The starting design is an 85-residue minibinder that lays two helices against its target, a helix-turn-helix protein from Actinomycetes.

Target sequence: MNHSQWKTRRTRALLGEEVEVSEAYVEAGYAFALGQAVYDRRTALGLSQAELARRAGMTQPQISNIESGGTVPTLALLARLTRALDASLNIALDDDRSSFSFTPHAAA

Starting binder: PSEEEIKEIIIEIIIEMIEILLKILEELKKIIEEKEREKAEYHKMPGDEEARKKIEELDKELFGLRRIIKSIYAILYILYKLLKQ

This is the structural model for those sequences.
């Protein structure tokens, strides 16, 4: 066994999947981070998914899909969602990690 | 055993770990698809309190499954880096 064995047909196919895995890792990170942040902020405000949806001009299934980590909406929808959550949205995008955080507006 | 023989054994182990993790990912994705189909049916009943509760339960389950998937992707990322050294 040697280094050239990882270049066999089996190994070559596995390495071809690395690109898909890397892209999926990044995409899953975005969706997961956003879902957690939206859930945390919505529940801190005491809003139901339906109430948040009304505030944001979105549907409840859209909110549900975001919170369960299934999707990242367009920037336009993110802006409406951020306003509906009465917060500022901070986004950090990185190759191996991403973050979304809602900073509550300061209490008067 | 020689240094090169040890490296070959380690490479084979990494390849096997990657294959196992990819199979686990495939199975988790199937479970997520089934739960998403179930959730879609409950969304057809707006205003139904039992459907709302089921959606909340499914959202928590889906988030947990996706957390596991994210962790598996992180492990795969490391394994692919090791394989390429």
């Amino acid at each position: 066994m040697n280094h050239s064995q990882w270049k066999t047909r089996r190994t070559r196919a596995l390495l071809g999947e690395e690109v898909e895995v890397s892209e999926a890792y990044v995409e899953a990170g975005y969706a997961f981070a956003l879902g957690q942040a939206v859930y945390d902020r919505r529940t801190a405000l005491g809003l139901s998914q339906a109430e948040l949806a009304r505030r944001a001009g979105m549907t409840q299934p859209q909110i549900s899909n975001i919170e369960s980590g299934g999707t990242v909406p367009t920037l336009a929808l993110l802006a409406r969602l951020t306003r509906a959550l009465d917060a500022s949205l901070n986004i950090a995008l990185d190759d191996d990690r991403s973050s979304f955080s809602f900073t509550p507006h300061a209490a008067a | 055993p020689s240094e090169e023989e040890i490296k070959e054994i380690i490479i084979e182990i990494i390849i096997e770990m990657i294959e196992i993790l990819l199979k686990i990912l495939e199975e988790l994705k199937k479970i997520i698809e089934e739960k998403e189909r179930e959730k879609a049916e409950y969304h057809k009943m707006p205003g139904d309190e039992e459907a709302r509760k089921k959606i909340e339960e499914l959202d928590k389950e889906l988030f947990g499954l996706r957390r596991i998937i994210k962790s598996i992707y992180a492990i795969l990322y490391i394994l692919y880096k090791l394989l390429k050294q």

The binder's second helix supplies most of the interface, running from Asp59, which hydrogen-bonds to target Gln49 and Ser64, past Phe63 on target Phe32, to Tyr80 on target Leu14. The first helix adds a salt bridge from Glu19 to target Arg10 and hydrogen bonds from Lys39 to target Ser64 and Ser68. All structures and outcomes here are a model's predictions, not measurements. Each variant is made from and compared with the working design, the best one so far.

How does the starting design respond to R52D/L83W, at opposite ends of the second helix?

It becomes a far better predicted binder, and both edits carry forward. Binder Leu83 only grazes target Leu15, whereas the larger Trp83 covers target Thr11, Leu14 and Leu15. Binder Arg52 has no steady partner, and Asp52 just reaches target Gln60. Added burial or the charge reversal could help, but their effects are not separated.

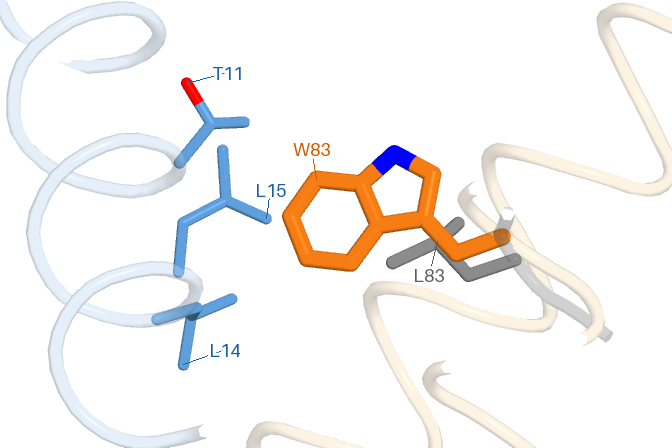
L83W, with the old side chain in gray, the new one in orange, and target Thr11, Leu14 and Leu15 in blue. In every panel, a dashed line is a polar contact in that particular model; the text follows the consensus of the predictions, so the two can differ.

What follows from R67G/W83L, which removes a mid-helix side chain and restores Leu83?

This variant ranks higher and becomes the working design. Gly67 retains little of the arginine's contact with target Phe32, and Leu83 gives up most of the tryptophan's packing. Meanwhile, binder Ile15 and Ile18 settle against target Leu14, which may compensate. Trp83 is evidently dispensable in this setting, though the local contacts do not explain the gain.

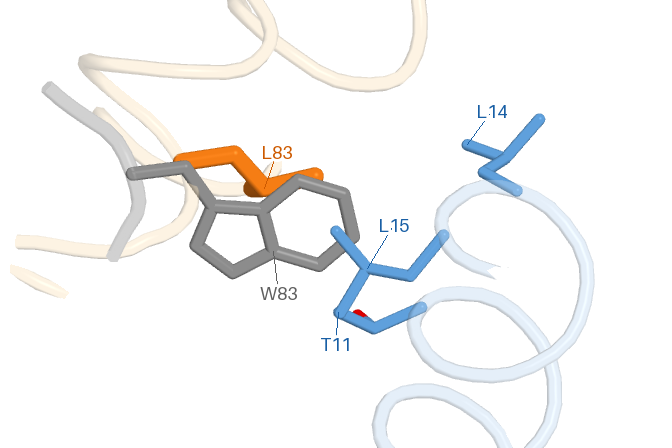
W83L beside target Thr11, Leu14 and Leu15.

Where does E36Q/K84R, with an edit in each helix, rank?

It ranks about level with the working design, which stays. Binder Arg84 keeps the lysine's salt bridge to target Glu18, as expected of another positive side chain. Binder position 36 merely brushes target Asn65 whether charged or neutral.

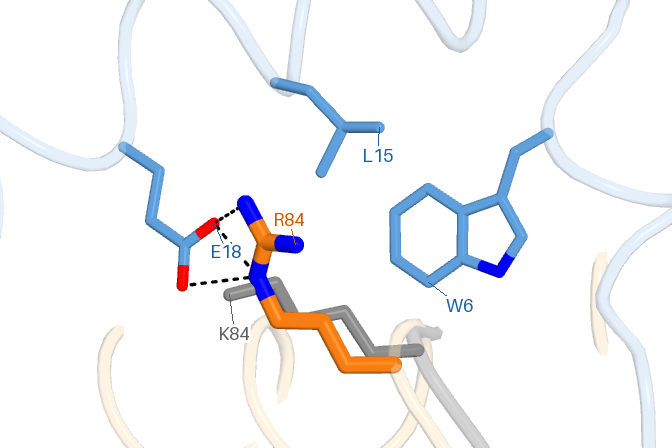
K84R with target Trp6, Leu15 and Glu18.

What happens when L76K/Y77Q makes the second helix more polar?

Predicted binding hardly moves, and neither edit is kept. Binder Lys76 rests on target Val21 as the leucine does, probably through its hydrocarbon stem. Gln77 trades the tyrosine's packing against target Tyr25 for a hydrogen bond to target Ser22, perhaps an even exchange.

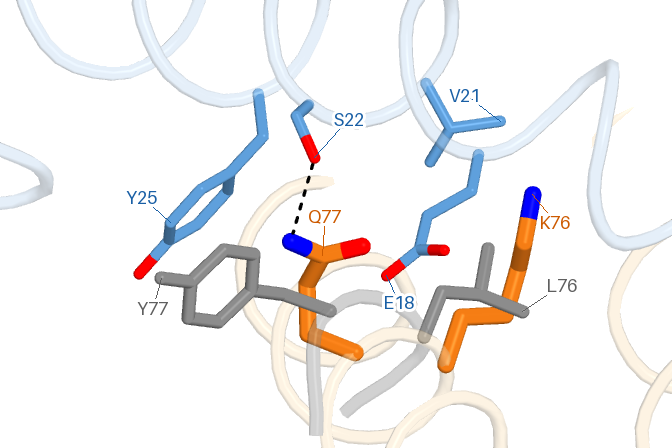
L76K and Y77Q near target Glu18, Val21, Ser22 and Tyr25.

How does K70Y/Y77L fare in the same stretch?

It outperforms the working design in silico and replaces it. Binder Lys70 lies against target Gly29 and Phe32, while Tyr70 covers target Tyr25, Ala28 and Gly29, where small residues leave room for a ring. Leu77 keeps the contact with target Tyr25 and adds target Val21 and Ser22. Fuller nonpolar packing is a plausible cause, although neither edit can be credited alone.

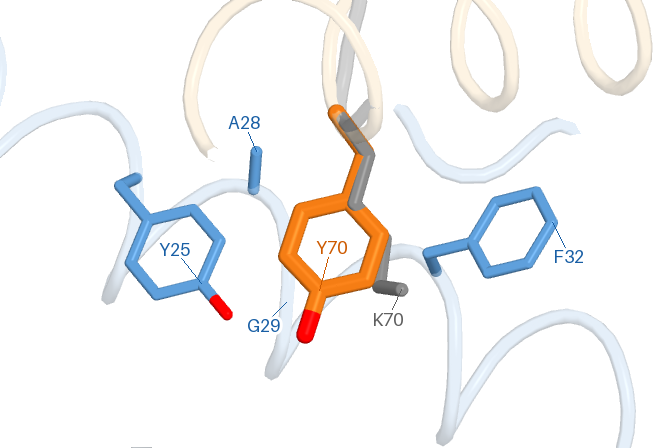
K70Y with target Tyr25, Ala28, Gly29 and Phe32.

What is the effect of replacing two charged residues through E12W/R66T?

The pair is predicted to impair binding and is dropped. Binder Arg66 hydrogen-bonds to both the side chain and backbone of target Ser68 and lies along the target's Gly69–Gly70 loop. The shorter Thr66 keeps the backbone bond and meets target Phe32, but loses the side-chain bond and Gly70. That may be the cost, though binder position 12 also changes, from skimming target Lys7 to leaning on target Trp6.

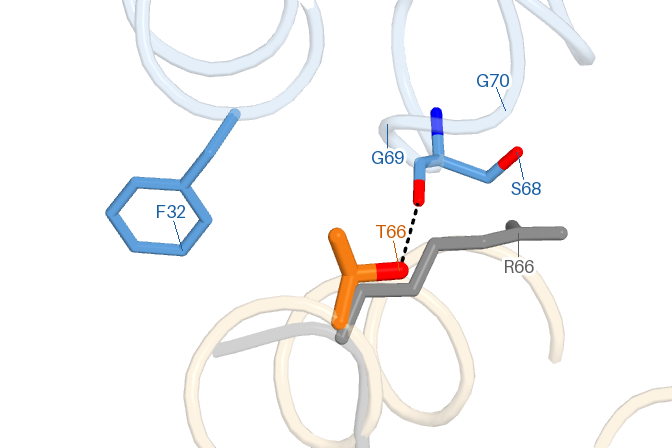
R66T beside target Phe32, Ser68, Gly69 and Gly70.

What about F63E/Y73V, at two aromatic positions in the second helix?

The result is a far poorer predicted binder, so both rings stay. Binder Phe63 nestles among target Phe32, Gly35, Gln36 and Ser68, of which Glu63 retains only Phe32. Binder Tyr73 spans target Ala24, Tyr25 and Ala28, while Val73 reaches only Tyr25. Lost packing at both sites, with a charge put where a ring fits, probably accounts for the drop.

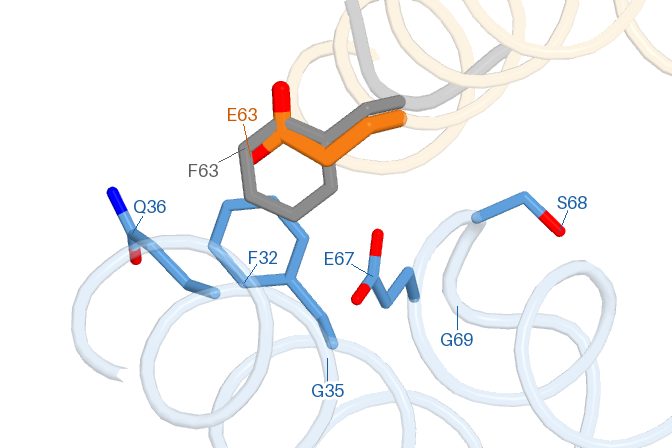
F63E among target Phe32, Gly35, Gln36 and Ser68.

How does the first helix take L22F/H43Q?

The variant performs much the same in silico and is set aside. Binder Phe22 turns the leucine's glancing contacts with target Leu14, Glu17 and Val21 into steady packing. Gln43 keeps the histidine's contact with target Pro61 but not with target Gln60. These changes may cancel, or each may matter little.

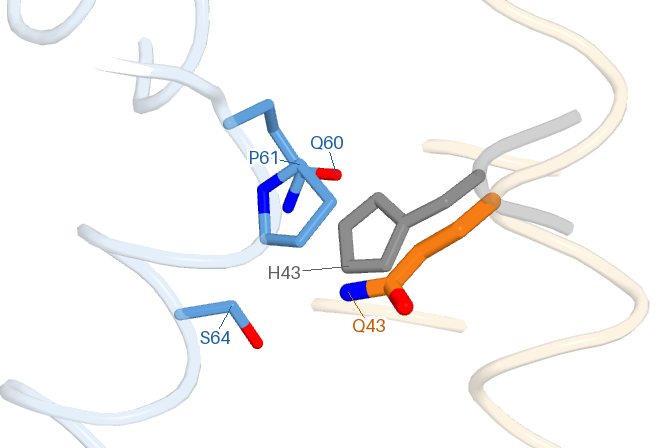
H43Q with target Gln60, Pro61 and Ser64.

Does D52E/Y70F, which lengthens an acid and removes a hydroxyl, shift the ranking?

Not appreciably, and the working design stands. Binder Phe70 covers the same target residues as Tyr70, suggesting that the hydroxyl adds little. Glu52 loses the hydrogen bond from binder Asp52 to target Gln60 at no evident cost.

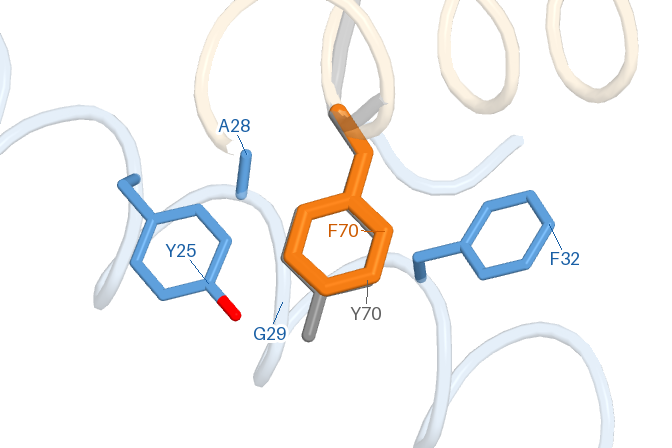
Y70F against target Tyr25, Ala28, Gly29 and Phe32.

What does L22F/K35V do in the first helix?

By the model, it is about as likely to bind, and it is not adopted. Binder Phe22 again fills in against target Leu14, Glu17 and Val21, while position 35 has no lasting target contact as lysine or valine. Extra packing at position 22 therefore seems to earn little.

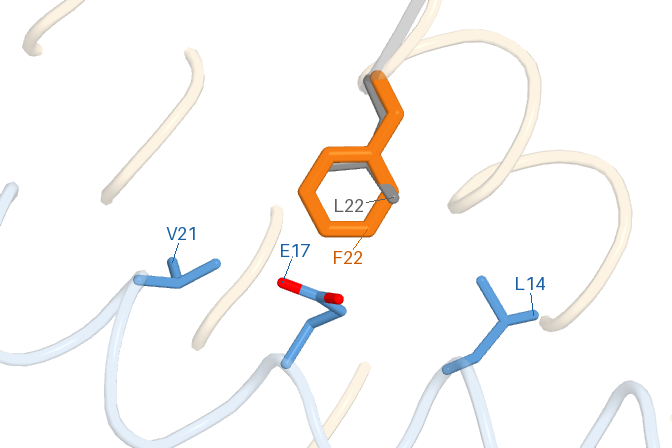
L22F beside target Leu14, Glu17 and Val21.

Where does D59Y/Y70L, adding one ring and removing another, land?

It ranks far lower and is discarded. Binder Asp59 hydrogen-bonds to target Gln49 and Ser64. The bulky Tyr59 gives up both bonds, instead lying against target Tyr39 and Gln49 and bonding to target Arg42. Leu70 preserves the tyrosine's partners and adds target Phe32, so position 59 is the likelier cause, though it is not isolated.

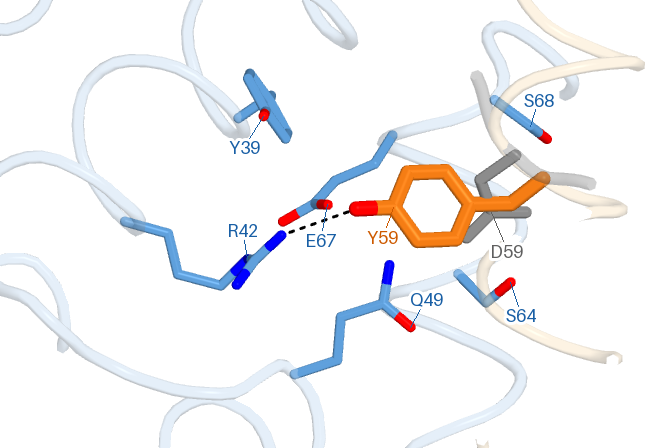
D59Y with target Tyr39, Arg42, Gln49 and Ser64.

How does D52E/K84L, at the two ends of the second helix, compare?

It is an equally good predicted binder, more or less, and nothing carries forward. Binder Leu84 exchanges the lysine's salt bridge to target Glu18 for packing across target Leu14, Leu15 and Glu18, while Glu52 lets go of target Gln60. Neither polar link appears essential.

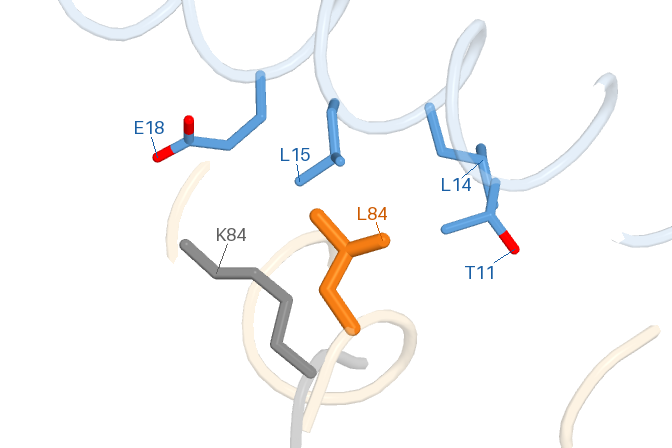
K84L near target Thr11, Leu14, Leu15 and Glu18.

What comes of shortening two first-helix side chains with E12D/L22T?

The ranking is essentially unchanged, and the working design remains. Binder Asp12 forms a salt bridge with target Lys7, which Glu12 only skims, and Thr22 loses the leucine's faint contacts around target Glu17. Both positions look peripheral.

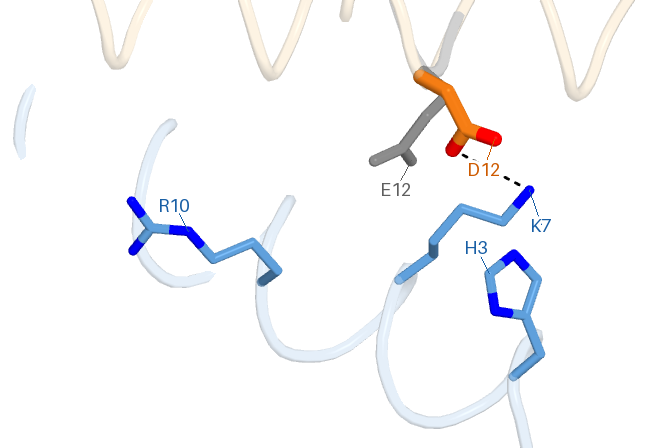
E12D with target His3, Lys7 and Arg10.

And K39S/H43I, farther along that helix?

This variant is far less likely to bind, by the model, and is rejected. Binder Lys39 reaches target Ser64 and Ser68 with hydrogen bonds, but the short Ser39 makes no steady contact. Ile43 stays on target Pro61, leaves target Gln60 and has no polar group to offer. The loss of polar contacts across this patch probably matters, with each edit's share unknown.

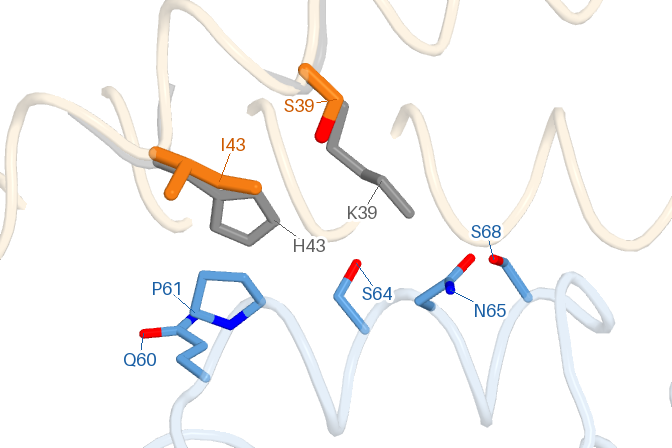
K39S and H43I beside target Gln60, Pro61, Ser64 and Ser68.

What does E41K/H43Q bring to the same region?

It has little predicted effect on binding and is not retained. Binder position 41 stays clear of the target with either charge. Gln43 leaves target Gln60 but keeps Pro61 and bonds to Ser64. Since both glutamine variants hold level, losing the Gln60 contact alone is unlikely to explain the previous drop.

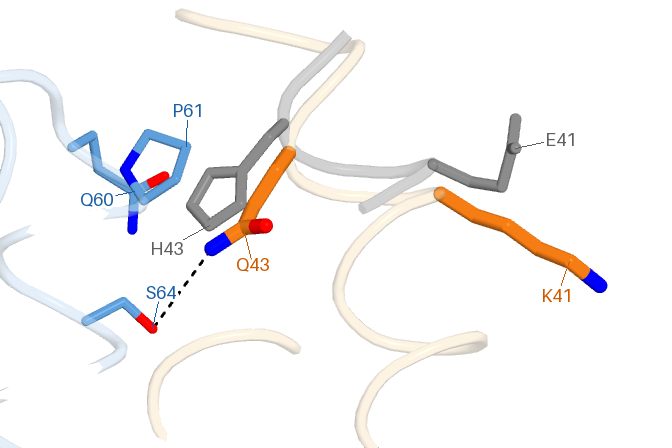
E41K and H43Q with target Gln60, Pro61 and Ser64.

How does D59T/G67Y perform in the second helix?

It underperforms by a wide margin in silico, leaving the working design in place. Binder Thr59 sits against target Glu67 and Ser68 without the aspartate's hydrogen bonds to target Gln49 and Ser64. Tyr67 presses on target Phe32, which the glycine scarcely meets. That bulk could contribute, but both variants that replace Asp59 fall sharply, which points toward its hydrogen bonds.

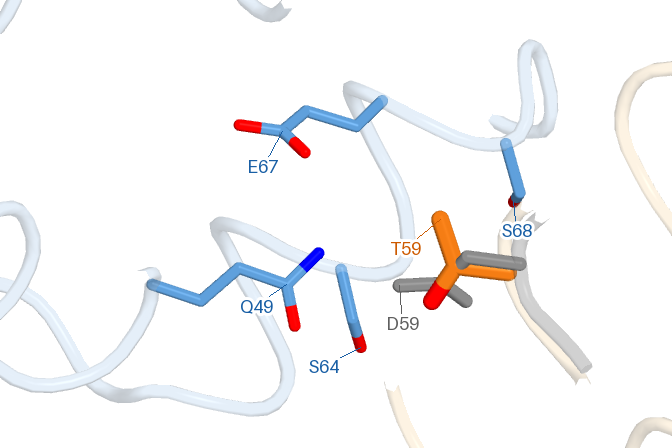
D59T among target Gln49, Ser64, Glu67 and Ser68.

The best design overall carries R52D/R67G/K70Y/Y77L. It is a far better predicted binder than the start, with a confidently modelled interface.

Final binder: PSEEEIKEIIIEIIIEMIEILLKILEELKKIIEEKEREKAEYHKMPGDEEADKKIEELDKELFGLRGIIYSIYAILLILYKLLKQ

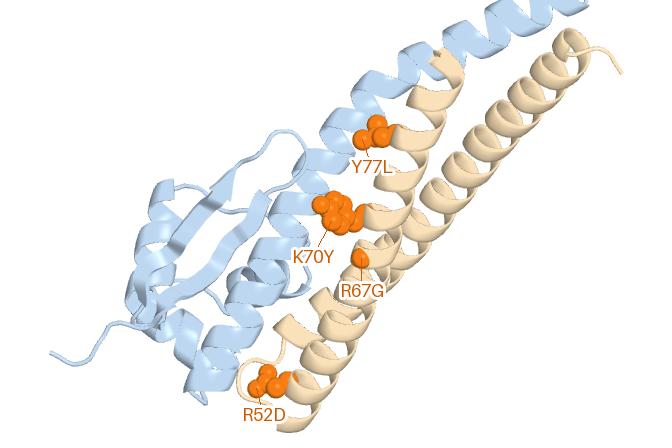
The final complex, with the target in pale blue, the binder in pale orange and side chains that differ from the start as orange spheres.

The predictions favor a binder that matches two kinds of surface. Along the target helix from Val21 to Gln36, they favor aromatic and nonpolar side chains: binder Phe63 and Tyr73, and a tyrosine or phenylalanine at 70 together with Leu77. At the target's polar patch of Gln49, Ser64 and Ser68, they favor hydrogen-bonding groups of suitable reach: a short Asp59, long Lys39 and Arg66, and histidine or glutamine at 43. The top-ranked designs also share an acid at binder position 52 and Gly67, along with Tyr80 against target Leu14, which is never varied.

Because edits come in pairs, these single-position preferences are inferences. The changes to avoid are replacing binder Asp59, stripping the rings from 63 and 73, and shortening Lys39 or Arg66. Extra packing or salt bridges at binder positions 12, 22 and 84 bring no evident predicted benefit.